# Shaping a minibinder against YafP

The starting design is a 63-residue minibinder whose two helices and C-terminal loop lie against YafP, a putative N-acetyltransferase from Roseovarius.

Target: MRAKDPTLAPCPPDIRIRPYEPRDTPKVLEVFQTAITQGAARCYDAAQREAWAAGLVEVEAMATRLTGLEVWVAVRAESDQVVGFMTLAPSGHIDFAYVAPTVMGQGVAQALYEVVEPRARAAALARLITEASHLARRFFACRGWQVDRAARVQRAGVTLENFAMSKPLGIKNSAG

Starting binder: QTAREAFEEAYYRVMFALQKKYKKLKKEGKDEELLKKYRRLMIFLIRLYFAVNGHFPSGLFIV

Predicted structure:
Amino acid sequence: MRAKDPTLAPCPPDIRIRPYEPRDTPKVLEVFQTAITQGAARCYDAAQREAWAAGLVEVEAMATRLTGLEVWVAVRAESDQVVGFMTLAPSGHIDFAYVAPTVMGQGVAQALYEVVEPRARAAALARLITEASHLARRFFACRGWQVDRAARVQRAGVTLENFAMSKPLGIKNSAG
Amino acid sequence: QTAREAFEEAYYRVMFALQKKYKKLKKEGKDEELLKKYRRLMIFLIRLYFAVNGHFPSGLFIV
């Protein structure tokens, strides 16, 4: 444990983690959009954020995109307001890990991750994989993920930088 | 460049163009029937991507 890692800050006591429900989709889409357009500004310019966020702008399209994923939401306990979400695909891929700008750096991503990793282990997945932004690279690295490579991806003529990352989940478990 | 890579590039170009038009029409208060047509096209493209590739589109970054 790293006492000075800001990504390990305790989750606010009014936040709880629960499974996603279809009624959450409008708020999940809002978190996705605002985390990118507002929360990623220190690492990505406006054209980059627009190209990234333009991948999903409509509620039913987001619900369609989440089909088949295990989806967890972070909500404010009193209001049920969604402030974060994280997904787990059957392959071990984390397709989405987003936190609203108003709660970034406050342990919400950690609380979501503390649900997702045990779910992956219970499913006997050999590893977790993702493509992390500049903002998320340290979060995953501090939790035992390794950077497999830095990448440049093209979206609508705009170049975006990300990091392919993975975490082995104890392959020797299949022997024991 | 492979056929799968070419499909991927075309998918994102078309999807981004549709989403830009959708957002402009929504901001201008345009006809709900036109917005529904754009929504259906975007969902169709997501499902087409799945039908072609066996998985949904990736290309989202983790924040």

The first helix meets the target around Ala54 and Arg155, the second follows the target from Glu58 to Thr64, and the loop reaches target Phe96 and Tyr98. Every structure and effect described here comes from computer prediction rather than measurement. Each mutant is compared with the template, the best design so far.

## Both helices and the loop's tip

With leucine in place of Ile43 and valine in place of Ile62, predicted affinity decreases. Ile43 rests against target Glu60 and Ala61, while Ile62 only grazes Ala97, Tyr98 and Ser133. The mutant cannot be placed reliably, so the loss has no clear structural cause.

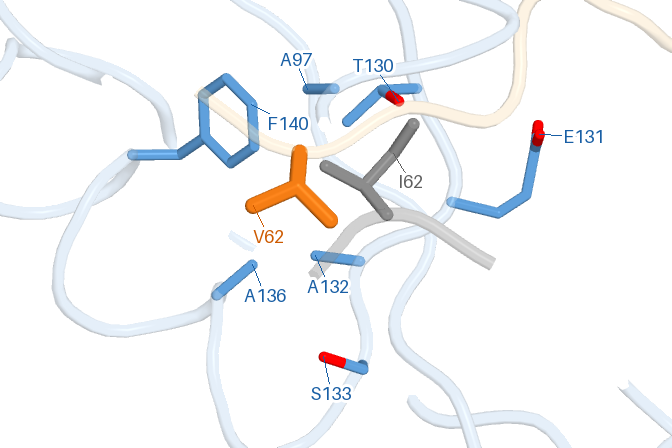
Valine (orange) in place of Ile62 (gray), laid onto the template's pose near target Ala97, Ser133 and Ala136 (blue). Each close-up shows one of several predicted models, with close polar atoms joined by dashes; the text goes by what most predictions agree on, which may be fewer bonds.

With leucine in place of Gln19 and alanine in place of Val63, predicted affinity falls sharply. Gln19 hydrogen-bonds to the target backbone from Ala54 to Leu56, which a leucine side chain cannot do. Val63 brushes target Met104 and Leu135. The lost bonds may matter, but the mutant's position is uncertain and the changes are inseparable.

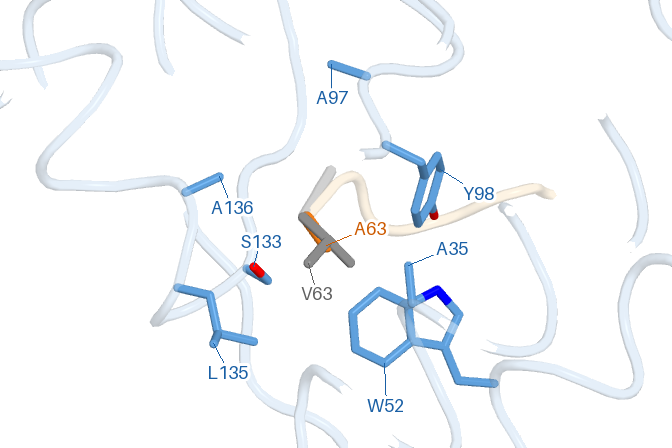
Alanine in place of Val63, near target Trp52, Ala97 and Leu135.

Threonine in place of both Tyr22 and Arg47 is computed to be negative for binding. The original side chains reach target Glu58 and Thr64, respectively. Threonine may be too short at either site, though no dependable pose shows this.

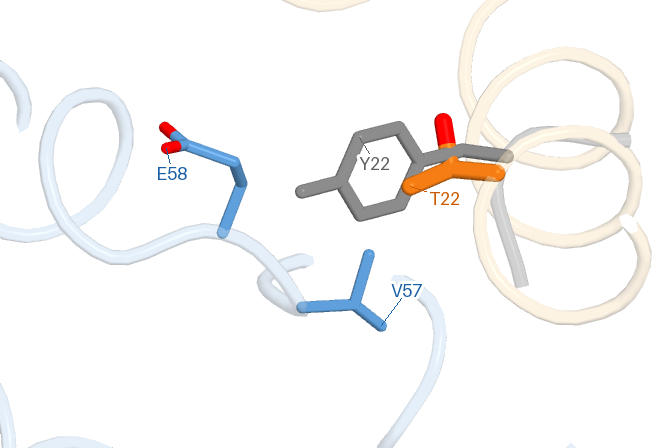
Threonine in place of Tyr22, laid onto the template's pose beside target Val57 and Glu58.

## The first helix at target Arg155

For phenylalanine in place of Tyr12, the prediction is a gain in binding. Both rings lie against target Arg155, and elsewhere binder Phe56 loses touch with target Thr67. Aromatic rings pair well with arginine, but the contacts do not reveal why removing the hydroxyl helps. This mutant becomes the template.

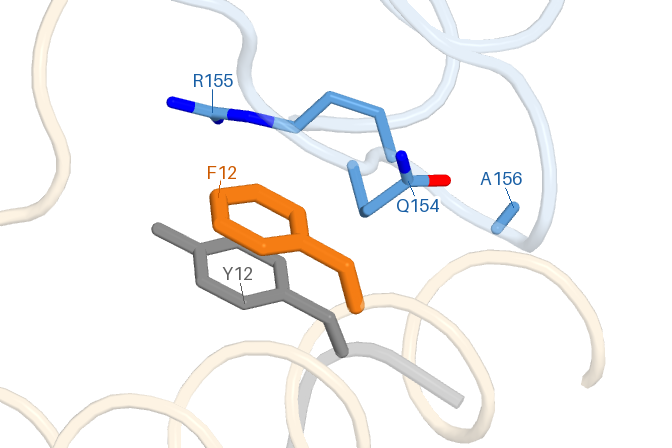
Phenylalanine in place of Tyr12, beside target Gln154, Arg155 and Ala156.

## The second helix at target Ala61 and Thr64

Modeling suggests that tyrosine in place of Arg47 costs the binder affinity. In this template the arginine only skims target Thr64, whereas tyrosine settles against it. Binder Glu8 also gains a salt bridge to target Arg155, while binder Lys23 leaves target Val57. Added contacts evidently need not improve a design, and the template keeps arginine.

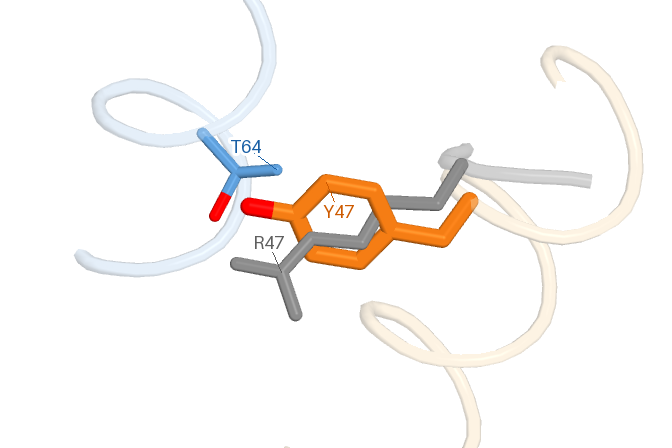
Tyrosine in place of Arg47, beside target Thr64.

Phenylalanine in place of Ile46 leaves predicted affinity far below the template's. Isoleucine sits against target Ala61, and the mutant finds no well-defined position. A rigid ring may be too bulky here.

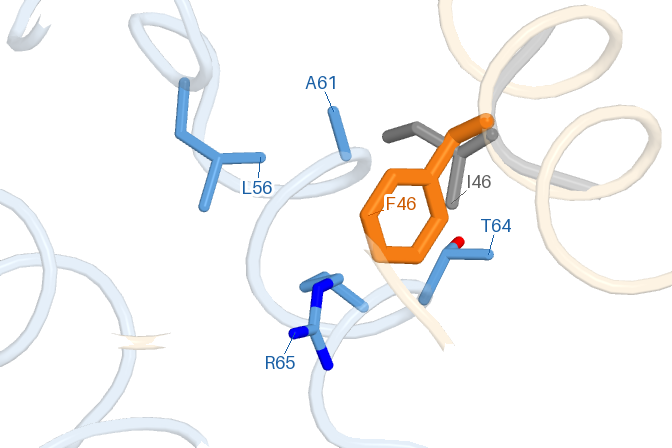
Phenylalanine in place of Ile46, laid onto the template's pose near target Ala61, Thr64 and Arg65.

With alanine in place of Ile46, predicted affinity drops steeply. Again the pose is uncertain. A methyl group probably covers too little of the surface at target Ala61, so the two substitutions suggest a need for a medium-sized hydrophobic side chain.

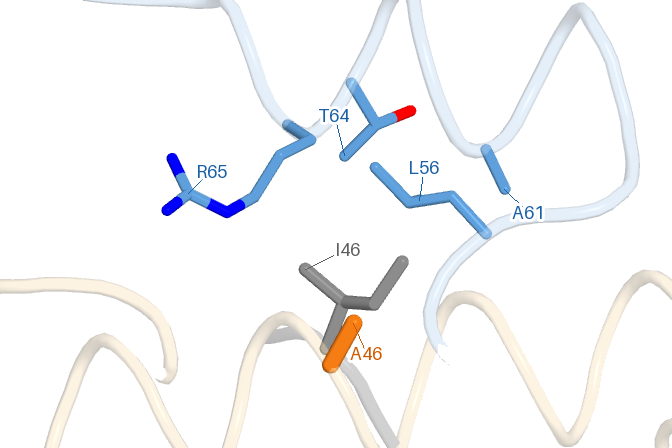
Alanine in place of Ile46, near target Leu56, Ala61 and Arg65.

## The loop at the target's strands, with helix contacts

Leucine in place of Ile46, together with glycine in place of Phe61, is computed to favor binding. Leucine contacts target Thr64 and Arg65, where isoleucine meets Ala61. In the template, Phe61 touches target Ala136 and its backbone hydrogen-bonds to Ser133. Glycine instead pairs with the backbone of target Glu131, and binder Gly59 gains hydrogen bonds to target Trp52 and Tyr98.

Losing the ring may let the loop settle closer, although neither change can be credited alone. Both enter the template.

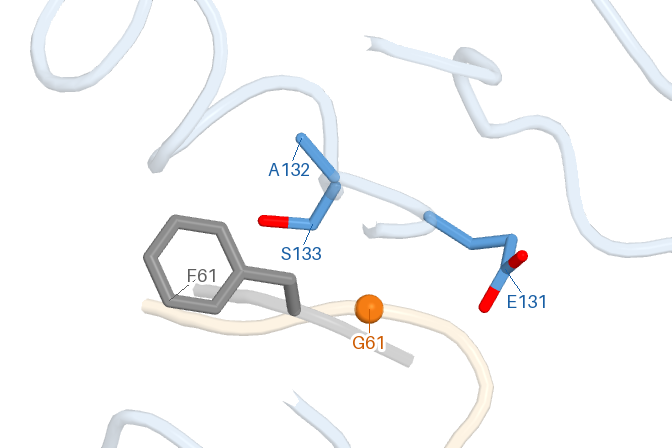
Glycine in place of Phe61, with the old binder laid onto the new pose near target Glu131, Ala132 and Ser133.

The predicted result of glutamine in place of Ile62 is stronger binding. Isoleucine leans on target Tyr98. Glutamine hydrogen-bonds to target Thr130 and the backbone of Asp95, Ala97 and Glu131, and fits against Phe96 and Phe140. Next door, binder Val63 gains contact with target Trp52 and Met104. A polar side chain plausibly suits a site lined with backbone polar groups, and glutamine is carried forward.

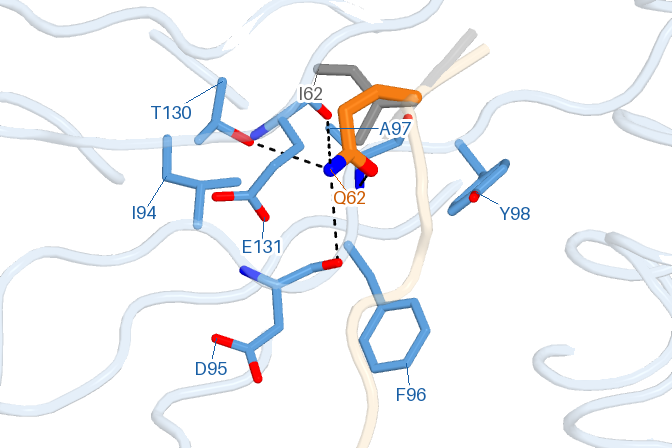
Glutamine in place of Ile62, among target Asp95, Phe96, Ala97, Thr130 and Glu131.

With serine in place of Gln19 and phenylalanine in place of Lys37, the modeled binder gains affinity. By now Gln19 merely rests on target Val57. Serine keeps that contact and hydrogen-bonds to the backbone of target Ala54. Position 37 has no lasting contact with the target in either form. The new bond is the more visible explanation, but its effect is not isolated, and the template takes both changes.

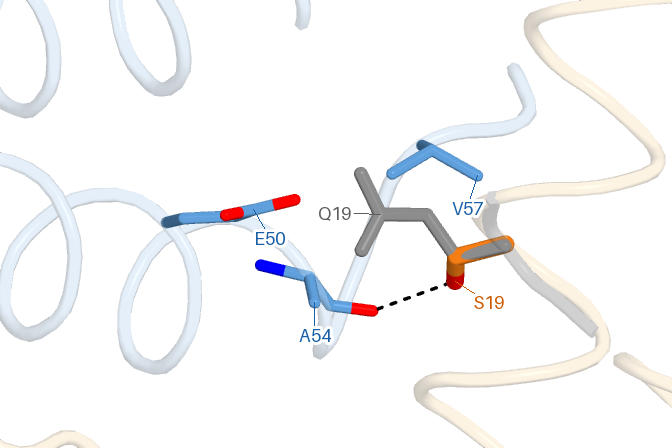
Serine in place of Gln19, near target Glu50, Ala54 and Val57.

## The loop's backbone

Glycine in place of Pro57 greatly decreases predicted affinity. Proline's backbone hydrogen-bonds to target Arg65, whereas glycine holds no stable contact. The binder shifts, and its Ser58 and Leu60 both lose hold of target Arg155. Proline restricts backbone rotation, so it probably keeps the loop in a shape that fits.

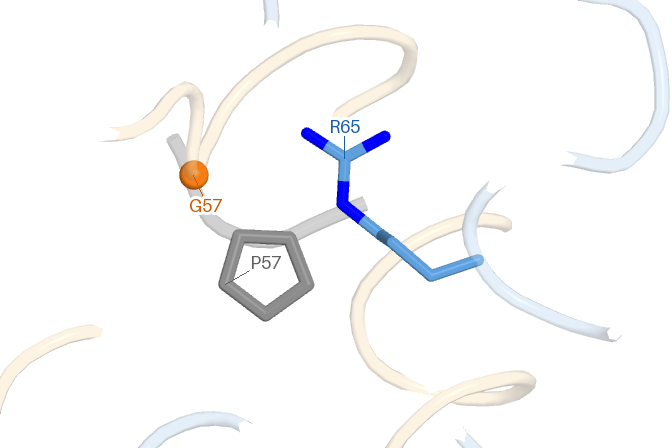
Glycine in place of Pro57, beside target Arg65.

With proline in place of Gly59 and alanine in place of Val63, predicted affinity stays about where it was. Gly59 here makes only glancing contact, while proline touches target Asp95 and Phe96 and forms a backbone hydrogen bond to Trp52. Alanine keeps valine's contacts with target Ala35, Ala97 and Tyr98 but loses Trp52, Met104 and the bond to Val99. A gain may offset a loss, and the template is unchanged.

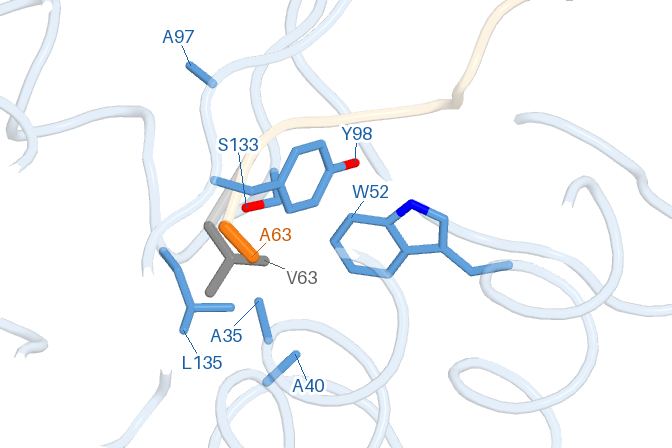
Alanine in place of Val63, near target Ala35, Trp52 and Tyr98.

## The helices at target Arg155 and Glu58

Valine in place of Phe12, combined with phenylalanine in place of Arg39, is computed to be strongly negative for binding. Valine still touches target Arg155 and adds Ala156, but offers no ring. Arg39 lies against target Glu58 and Glu60, whereas phenylalanine reaches only Glu58 and has no positive charge to complement these acids. Either change could be responsible.

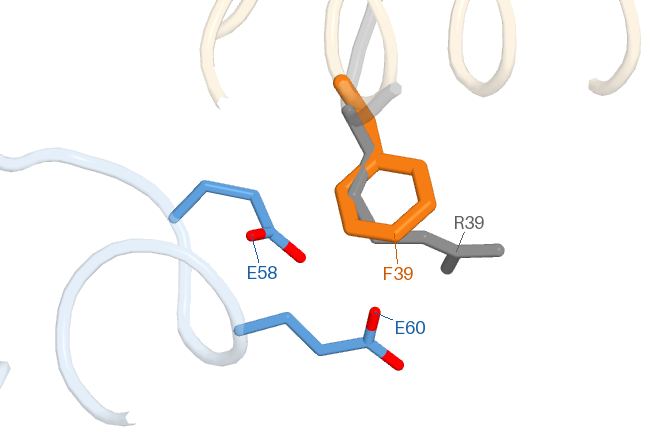
Phenylalanine in place of Arg39, beside target Glu58 and Glu60.

For methionine in place of Phe12, the prediction is a loss of affinity. Methionine also meets target Arg155, so the partner is the same. A flat ring probably supports the arginine better than a flexible chain does, and phenylalanine stays.

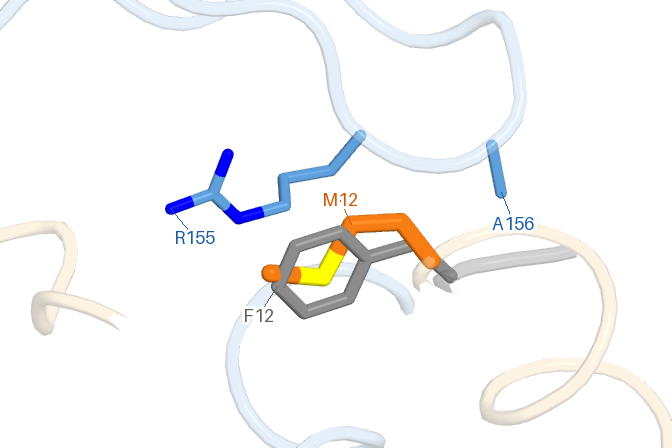
Methionine in place of Phe12, beside target Arg155 and Ala156.

## The loop's tip

Modeling suggests that the binder retains its affinity with threonine in place of Gln62. Threonine lacks glutamine's hydrogen bonds and only lightly touches target Ala97, Tyr98, Ser133 and Ala136. That network therefore seems dispensable. Polarity may be what sets both residues apart from isoleucine, but the contacts do not explain the tie. Glutamine remains in the template.

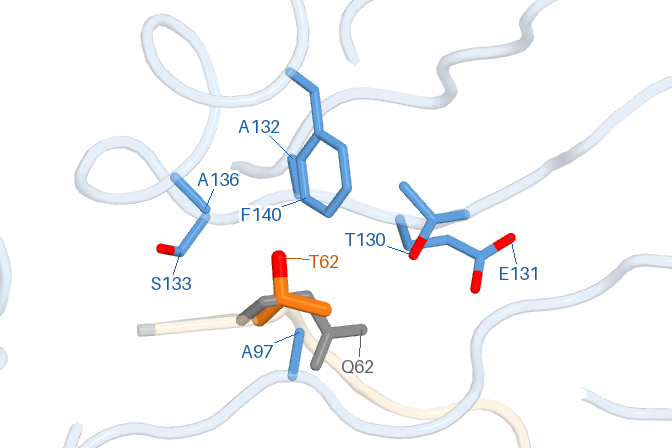
Threonine in place of Gln62, near target Ala97, Thr130 and Ser133.

Asparagine in place of Val63 lowers predicted affinity by a wide margin. Valine nestles among target Ala35, Trp52, Tyr98 and Met104. Of these, asparagine keeps only Tyr98, though it adds Leu135 and still hydrogen-bonds to the backbone of Ala97 and Val99. The pose moves, pulling binder Ser19 off target Ala54 and binder Met42 off target Glu58. A polar amide probably suits this largely hydrophobic pocket poorly.

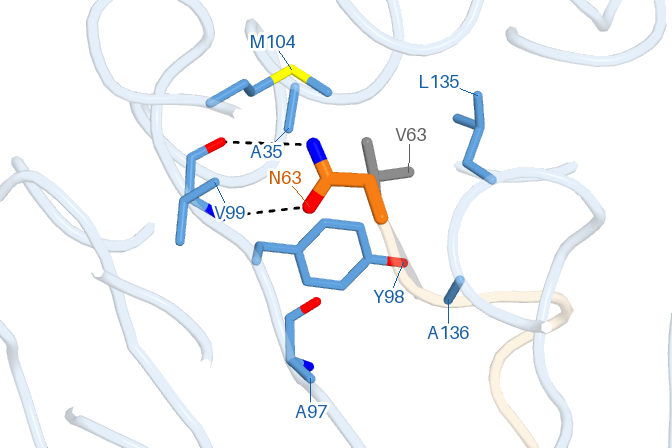
Asparagine in place of Val63, near target Tyr98, Val99, Met104 and Leu135.

## What the target wants

The best design overall carries Phe12, Ser19, Phe37, Leu46, Gly61 and Gln62. It is predicted to bind far better than the start, with a confidently modeled interface.

Final binder: QTAREAFEEAYFRVMFALSKKYKKLKKEGKDEELLKFYRRLMIFLLRLYFAVNGHFPSGLGQV

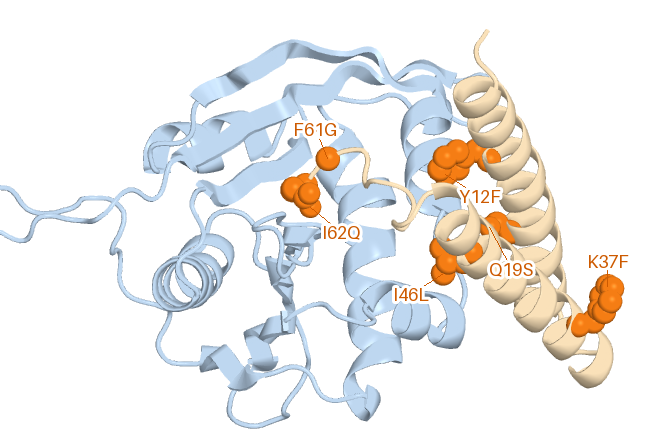
The final complex, with the target pale blue, the binder pale orange and side chains that differ from the start as orange spheres.

On the helices, the predictions favor phenylalanine at binder position 12, against target Arg155, and a medium-sized aliphatic side chain at 46, against target Ala61, Thr64 and Arg65. Serine at 19 near the target backbone and arginine at 39 near the acidic patch also appear suitable, though the evidence comes from paired changes.

In the loop, they favor proline at 57, glycine at 61 (tested only alongside Leu46), glutamine or threonine at 62, and a compact hydrophobic residue at 63. Binder Phe16 and Leu60 also carry much of the modeled interface but are untested.

The predictions argue against methionine at 12, alanine or phenylalanine at 46, tyrosine at 47, glycine at 57 and asparagine at 63.